# Mutating an antibody Fv against a putative bacterial isomerase

The target was a putative phosphoribosylformimino-5-aminoimidazole carboxamide ribotide isomerase from Pseudomonadota.

Target sequence, possibly a single domain: MPIPSAIKLHKASKTLELRYGEQSYQLSAEFLRVHSPSAEVQGHGKPILQTGKLNVGLERIEPAGNYALKLCFDDGHDSGLYTWEYLYELATRQDQLWAEYLTQLSAAGQSRDPNESVVRLIL

Starting Fv, numbered sequentially along each chain: VH: EVQLVESGAEVKKPGSSVKVSCKASGYIFRLNTYHWVRQAPGQGLEWMGGILPLIDQTYYAQKFQGRVTITADESTSTAYMELSSLRSEDTAVYYCARSDGDKPHVLDVWGQGTTVTVSS VL: QSALTQPASVSGSLGQSVTISCTGTSSDIIGKNPVSWYQQHPGKAPNLMIYESNRASGVSNRFSGSKSGNTASLTISGLQAEDEADYYCSSSIRRNIFVFGGGTKLTVL

Backbone model:
Amino acid sequence: MPIPSAIKLHKASKTLELRYGEQSYQLSAEFLRVHSPSAEVQGHGKPILQTGKLNVGLERIEPAGNYALKLCFDDGHDSGLYTWEYLYELATRQDQLWAEYLTQLSAAGQSRDPNESVVRLIL
Amino acid sequence: EVQLVESGAEVKKPGSSVKVSCKASGYIFRLNTYHWVRQAPGQGLEWMGGILPLIDQTYYAQKFQGRVTITADESTSTAYMELSSLRSEDTAVYYCARSDGDKPHVLDVWGQGTTVTVSS
Amino acid sequence: QSALTQPASVSGSLGQSVTISCTGTSSDIIGKNPVSWYQQHPGKAPNLMIYESNRASGVSNRFSGSKSGNTASLTISGLQAEDEADYYCSSSIRRNIFVFGGGTKLTVL
């Protein structure tokens, strides 16, 4: 089970950098936010599709025990604990997971943009 | 069994700097936070600062801000504390200690201490 | 100035009990933050004894810690000669930030 050799928070680009020796992965705050392991997102075994998160950033990170990283998002979401195993899964499978997420959004008629639903409500 | 072994005693002149090392073993180095605590002769314990190498985060007591620099080297599993502009009041034993993510509020492993003497 | 106040010294007779206090200088330091106790024999590094209400590994059940309001207490029952040492309380006022009390010298009579 790989543990990152270094973790860097890039607030301006809204990304989390995970290093595993010479290999480095960049994960966007939006990607991390919509894959949060929190109970609110995982729906007690039935995941809840996260929408409107395009502009979400990371405010801070902190260790949780010796086994996980707590991510604190600037939308106030801070209840997800990302285990080292889960971070590695997200890092190595991010292209696949992102494509699956976009497919789910499209199938549900939903958007990454928090403002798109407001325009449709006028009708 | 986490162990912390510090560098040897130092004698320094006022105005110079000292850098004390703390070599850690027995656990994954970058997951611990390494702290520095000093004790002047006949005095109590005084927390100076610490470092969490995993995220490269340092912490400093306000009293030492600007004079202390704490660093870590993963390749040697060693934490360092450098205290600059030394004065006779800096004569003390300098301990390294660690906390981990399971017990982040305690210093459960201590080094043997490094005596630093500042004399003209 | 330390944010934690301890008596400079306490004493007790062999076999008796003694309590060492640690009081925050502001009203909620101890009440809001975890407290730990360290024992230090002359010429030795400090040794963790109590964290919150738990004993550290290998520490005798003669040692116990408690707190009420803004005061933490270390109680040592059945005093033995080897209990003669300096005792420090500490609080973690934020993650990875610590303060120490001034220390209490325990004399066993």

All structures and binding effects here were computed rather than measured, and are at best informed guesses.

Trial 1. Tyrosine in place of heavy-chain Leu31 (CDR-H1) and asparagine in place of heavy-chain Asp100 (CDR-H3) gave far lower predicted affinity than the starting design, which served as the reference. Leu31 had rested against target Ile3 and Trp84, while Asp100 had hydrogen-bonded to target Asn66. The variant could not be placed reliably, so its contacts were unknown. A bulky ring may have suited the hydrophobic patch poorly, but either mutation could have been responsible.

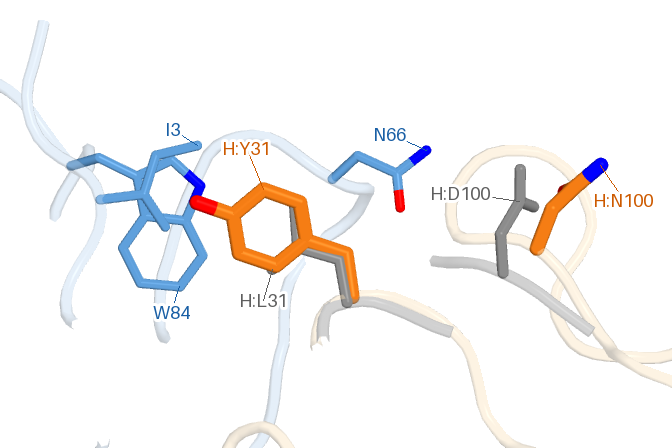
Heavy-chain Tyr31 and Asn100 overlaid on the reference pose near target Ile3, Asn66 and Trp84, with old side chains gray, new ones orange and target residues blue. Throughout, dashed lines are the polar contacts of just the one model drawn; only those that persist from model to model count as bonds in the text.

Trial 2. With aspartate in place of heavy-chain Leu31 and isoleucine in place of heavy-chain Leu54 (CDR-H2), the Fv was predicted to bind far worse. Leu54 had touched target Ile7 and Trp84 and shared a backbone hydrogen bond with Ile7, a strand residue. No dependable pose emerged. Burying a carboxylate against nonpolar side chains is costly, which made Asp31 a plausible cause.

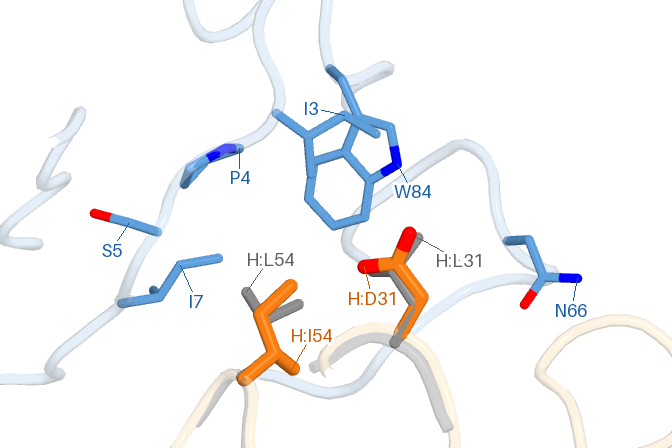
Heavy-chain Asp31 and Ile54 overlaid on the reference pose, with target residues including Ile3, Ile7 and Trp84.

Trial 3. Alanine in place of heavy-chain Gly101 and tyrosine in place of heavy-chain Asp102 lowered predicted affinity sharply. Both CDR-H3 residues had hydrogen-bonded to Asn66 in a target loop, the glycine through its backbone. Larger side chains may have disturbed this arrangement, though the modelled complex was too uncertain to show how.

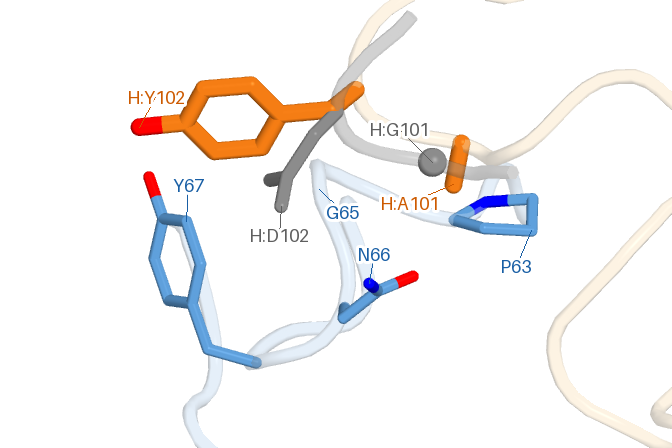
The heavy-chain Ala101 and Tyr102 mutations with target Pro63, Gly65, Asn66 and Tyr67.

Trial 4. The heavy chain received tryptophan in place of Tyr27, tyrosine in place of Leu31 and asparagine in place of Asp102, and predicted binding was much worse. Tyr27, in CDR-H1, had both leaned on and hydrogen-bonded to target Asn66, so two partners of that residue changed alongside a hydrophobic contact. The pose was again unreliable. Tyr31 had now featured in two large losses, but never alone.

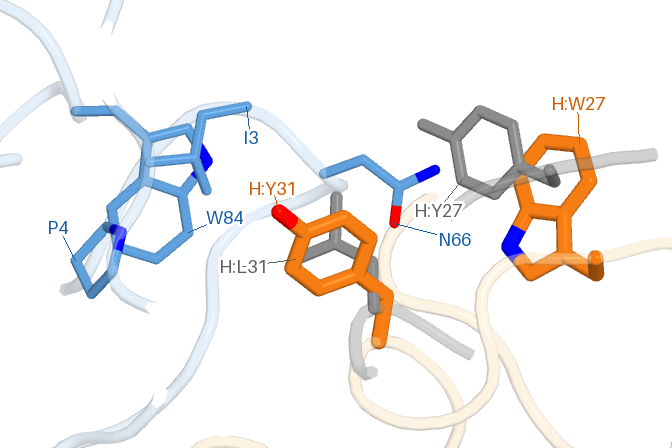
The heavy-chain Trp27 and Tyr31 mutations with target Ile3, Pro4, Asn66 and Trp84.

Trial 5. Methionine in place of heavy-chain Leu54 left predicted affinity far below that of the reference. The complex could no longer be modelled with confidence. Because methionine is also hydrophobic, the site by target Ile7 and Trp84 probably selected for shape, favoring a compact, branched side chain over a long, flexible one.

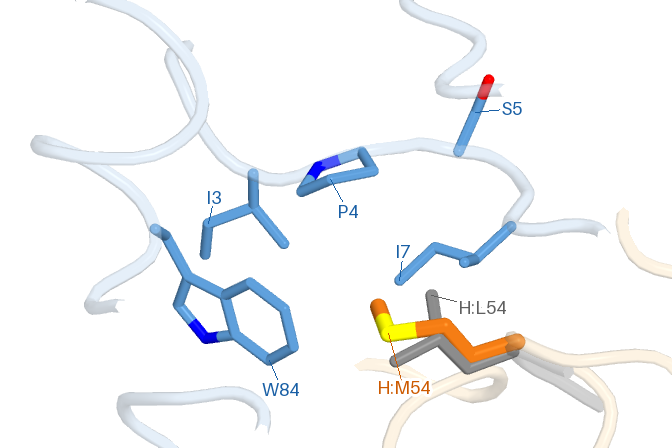
Methionine in place of heavy-chain Leu54, with target residues including Ile3, Ile7 and Trp84.

Trial 6. A variant with glutamate in place of heavy-chain Leu52 (CDR-H2) was predicted to bind better and became the reference. Leucine had lain against target Pro63, whereas glutamate only grazed it. Heavy-chain Ile55 now reached that proline, while heavy-chain Asp100 lost its hydrogen bond and packing with target Asn66. CDR-H2 may have settled more comfortably, but these contacts did not clearly explain the gain.

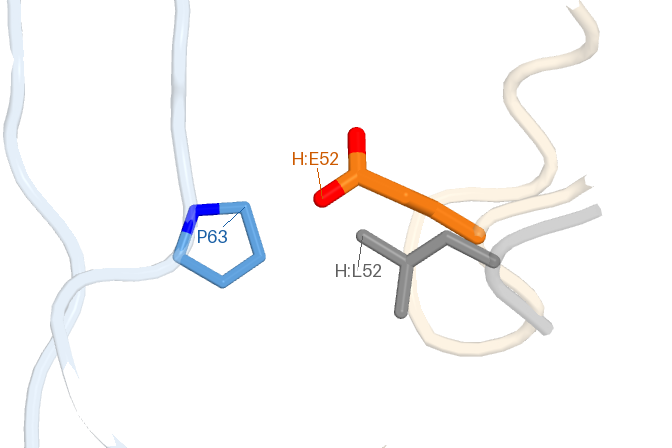
Glutamate in place of heavy-chain Leu52, with target Pro63.

Trial 7. Glycine in place of heavy-chain Leu54 made predicted binding far worse than for the new reference. No trustworthy pose was found. Glycine can still form backbone hydrogen bonds, so the likelier causes were a more flexible loop and the missing side chain against target Ile7 and Trp84.

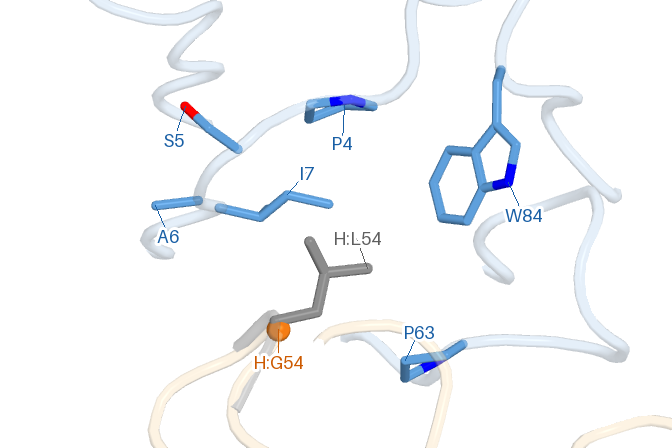
Glycine in place of heavy-chain Leu54, overlaid on the reference pose near target Ala6, Ile7 and Trp84.

Trial 8. Histidine in place of heavy-chain Arg30 (CDR-H1), together with serine in place of heavy-chain Gly101, greatly reduced predicted affinity. Arginine had hydrogen-bonded to the backbone of target Ile3 and Pro4 and packed against Pro4 and Ser5. Histidine kept just the Pro4 bond and the Ser5 contact, perhaps for lack of reach. Ser101 touched target Gly65 but lacked glycine's backbone bond to Asn66, so both mutations cost a polar interaction.

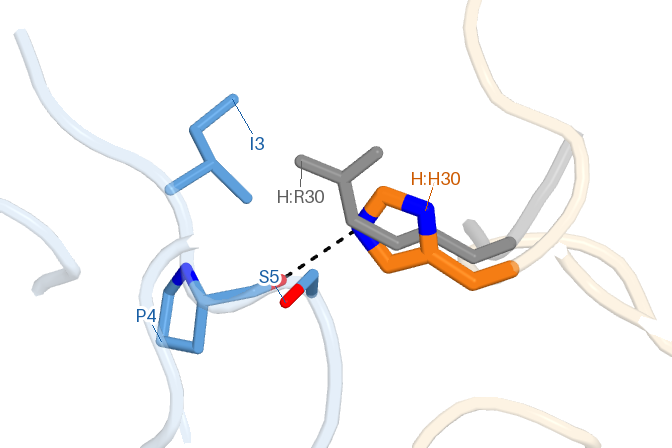
Histidine in place of heavy-chain Arg30, with target Ile3, Pro4 and Ser5.

Trial 9. Three heavy-chain mutations, phenylalanine in place of Tyr27, tyrosine in place of Arg30 and asparagine in place of Asp100, produced an Fv predicted to bind far worse. Phe27 had no lasting contact, and Tyr30 merely brushed target Ser5, without arginine's hydrogen bonds. Asn100 stayed as marginal as the aspartate had been, and heavy-chain Gly101 lost its bond to target Asn66. Weaker attachment at two sites probably added up.

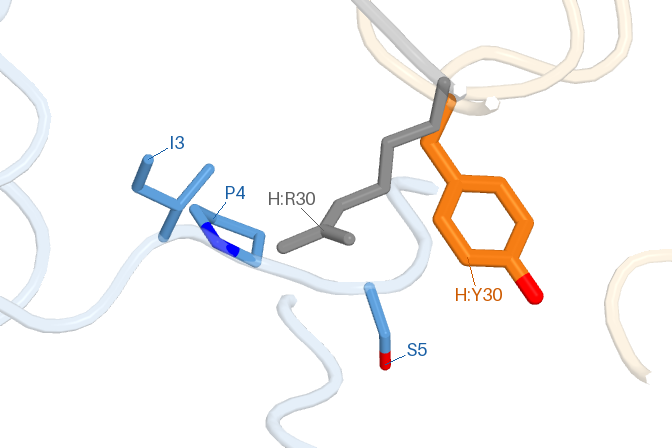
Tyrosine in place of heavy-chain Arg30, with target Ile3, Pro4 and Ser5.

Trial 10. With asparagine in place of heavy-chain Gly101 and proline in place of light-chain Arg95 (CDR-L3), predicted affinity was much lower. Asn101 only skimmed the target and lacked the backbone bond to its Asn66. Arg95 had contacted target Glu62 and hydrogen-bonded to the Pro63 backbone, while proline, which has no hydrogen-bond donor, made no persistent contact. New bonds from heavy-chain Asp100 and Asp102 to target Asn66 apparently could not compensate.

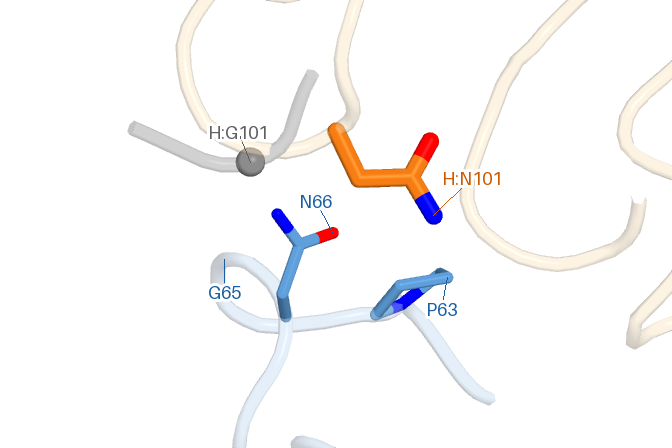
Asparagine in place of heavy-chain Gly101, with target Pro63, Gly65 and Asn66.

Trial 11. Methionine in place of heavy-chain Ile55 and tyrosine in place of heavy-chain Gly101 led to far worse predicted binding. Met55 kept the contacts with target Ile61 and Pro63 and added Ile7. Tyr101 retained the bond to target Asn66 and gained packing and a backbone bond to Gly65. Elsewhere, heavy-chain Tyr27 stopped packing against target Asn66, and light-chain Arg95 lost its Pro63 bond. With so much gained, the contacts did not account for the size of the drop.

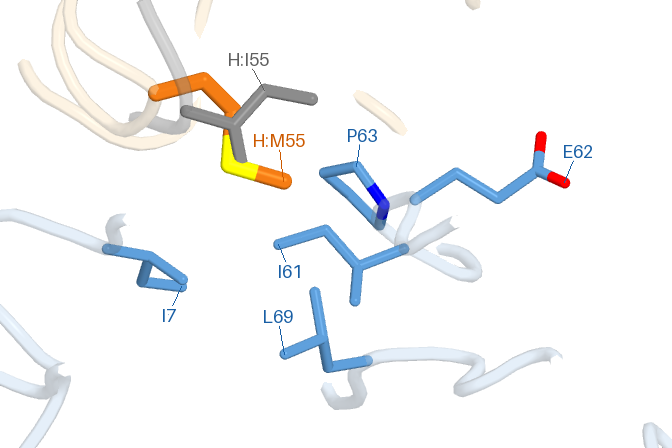
Methionine in place of heavy-chain Ile55, with target residues including Ile7, Ile61 and Pro63.

Trial 12. Glutamine in place of heavy-chain Glu52 lowered predicted affinity, so glutamate stayed. Glutamine sat more closely against target Pro63, as leucine had, and light-chain Arg95 lost its bond to that proline's backbone. Since glutamate outperformed both neutral residues, its charge may have mattered, although no charged partner was evident on the target.

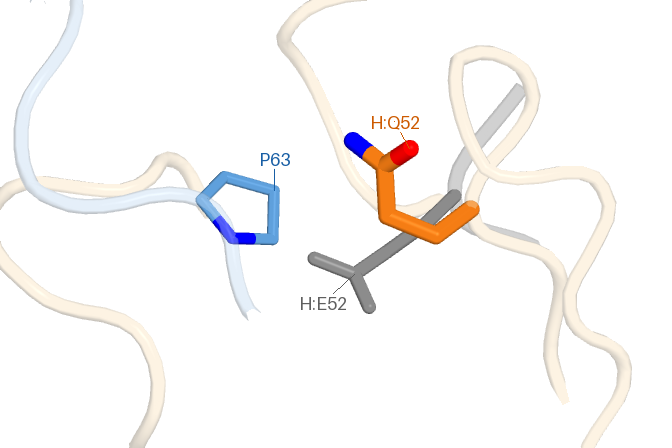
Glutamine in place of heavy-chain Glu52, with target Pro63.

Trial 13. Isoleucine in place of heavy-chain Leu54 left predicted affinity essentially unchanged, and the reference kept its leucine. Isoleucine preserved the backbone bond to target Ile7 and the packing against Ile7 and Trp84, consistent with a preference for branched aliphatic side chains. This also pointed to heavy-chain Asp31 as the problem in trial 2, although that variant had lacked Glu52.

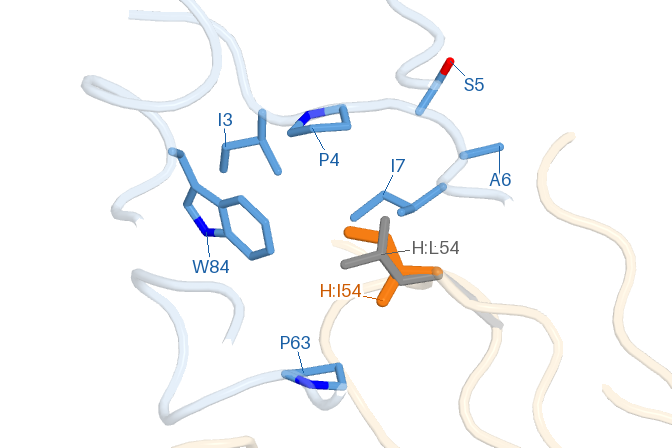
Isoleucine in place of heavy-chain Leu54, with target residues including Ala6, Ile7 and Trp84.

Trial 14. Threonine in place of heavy-chain Tyr27 and phenylalanine in place of heavy-chain Ile55 raised predicted affinity, and both were carried forward. Where isoleucine had touched target Ile61 and Pro63, the ring also covered Ile7 and Leu69. Thr27 gave up tyrosine's contacts with target Asn66, but heavy-chain Asp100 regained its hydrogen bond there. Light-chain Arg95 again lost its bond to target Pro63, which therefore seemed dispensable. Broader hydrophobic packing plausibly helped, though neither mutation was tested alone.

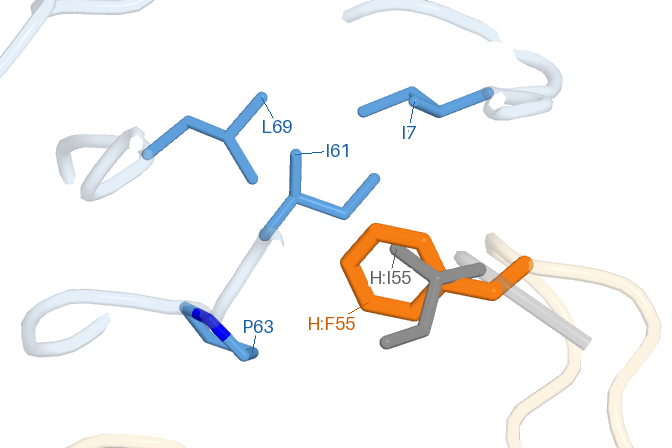
Phenylalanine in place of heavy-chain Ile55, with target Ile7, Ile61, Pro63 and Leu69.

Trial 15. Alanine in place of heavy-chain Thr33, threonine in place of heavy-chain Asp102 and tyrosine in place of light-chain Ser92 yielded a design predicted to bind better, which became the reference. Positions 33 (CDR-H1) and 92 (CDR-L3) had no stable target contact before or after. Thr102 exchanged aspartate's hydrogen bond to target Asn66 for faint contact with Gly65 and Asn66. These changes left the gain unexplained, though an indirect effect on loop shape was possible.

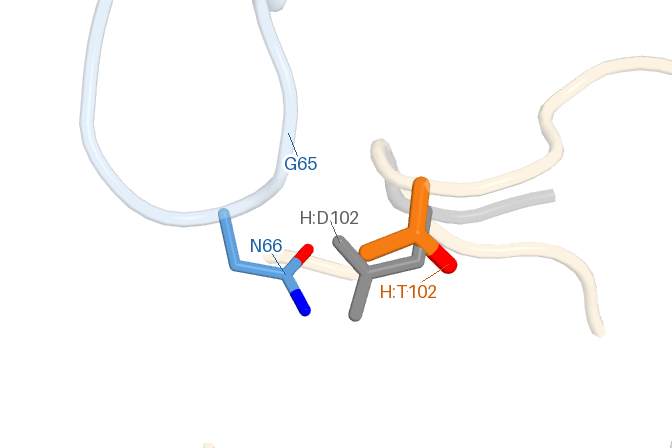
Threonine in place of heavy-chain Asp102, with target Gly65 and Asn66.

The design from trial 15 was the best overall, with a confidently modelled interface and far higher predicted affinity than the start. It carried heavy-chain Thr27, Ala33, Glu52, Phe55 and Thr102, and light-chain Tyr92.

Final sequence: VH: EVQLVESGAEVKKPGSSVKVSCKASGTIFRLNAYHWVRQAPGQGLEWMGGIEPLFDQTYYAQKFQGRVTITADESTSTAYMELSSLRSEDTAVYYCARSDGTKPHVLDVWGQGTTVTVSS VL: QSALTQPASVSGSLGQSVTISCTGTSSDIIGKNPVSWYQQHPGKAPNLMIYESNRASGVSNRFSGSKSGNTASLTISGLQAEDEADYYCSSYIRRNIFVFGGGTKLTVL

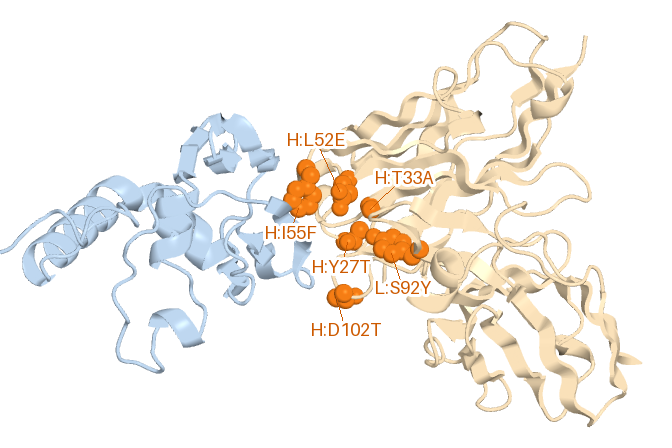
The whole final complex, with the target pale blue, the binder pale orange and side chains that differ from the start as orange spheres.

Against this target, the predictions favored a hydrophobic center built from the heavy chain. Leu31 met target Ile3 and Trp84, leucine or isoleucine at position 54 covered target Ile7 and Trp84 while pairing with the Ile7 backbone, and Phe55 spanned target Ile7, Ile61, Pro63 and Leu69. At nearby heavy-chain position 52, glutamate was preferred to leucine or glutamine despite making little contact.

Around that center, the favored design used hydrogen bonds. The long side chain of heavy-chain Arg30 reached the backbone of target Ile3 and Pro4, and light-chain Arg95 reached that of target Ile61. Heavy-chain Asp100 and the Gly101 backbone held target Asn66, with the glycine also bonding to target Gly65. The bonds from heavy-chain positions 27 and 102 could be given up.

The predictions argued most clearly against methionine or glycine at heavy-chain position 54. On the weaker evidence of combined mutations, they also disfavored proline at light-chain position 95 and, in the heavy chain, aromatic replacements for Arg30, aspartate or tyrosine at position 31, and each larger residue tried in place of Gly101.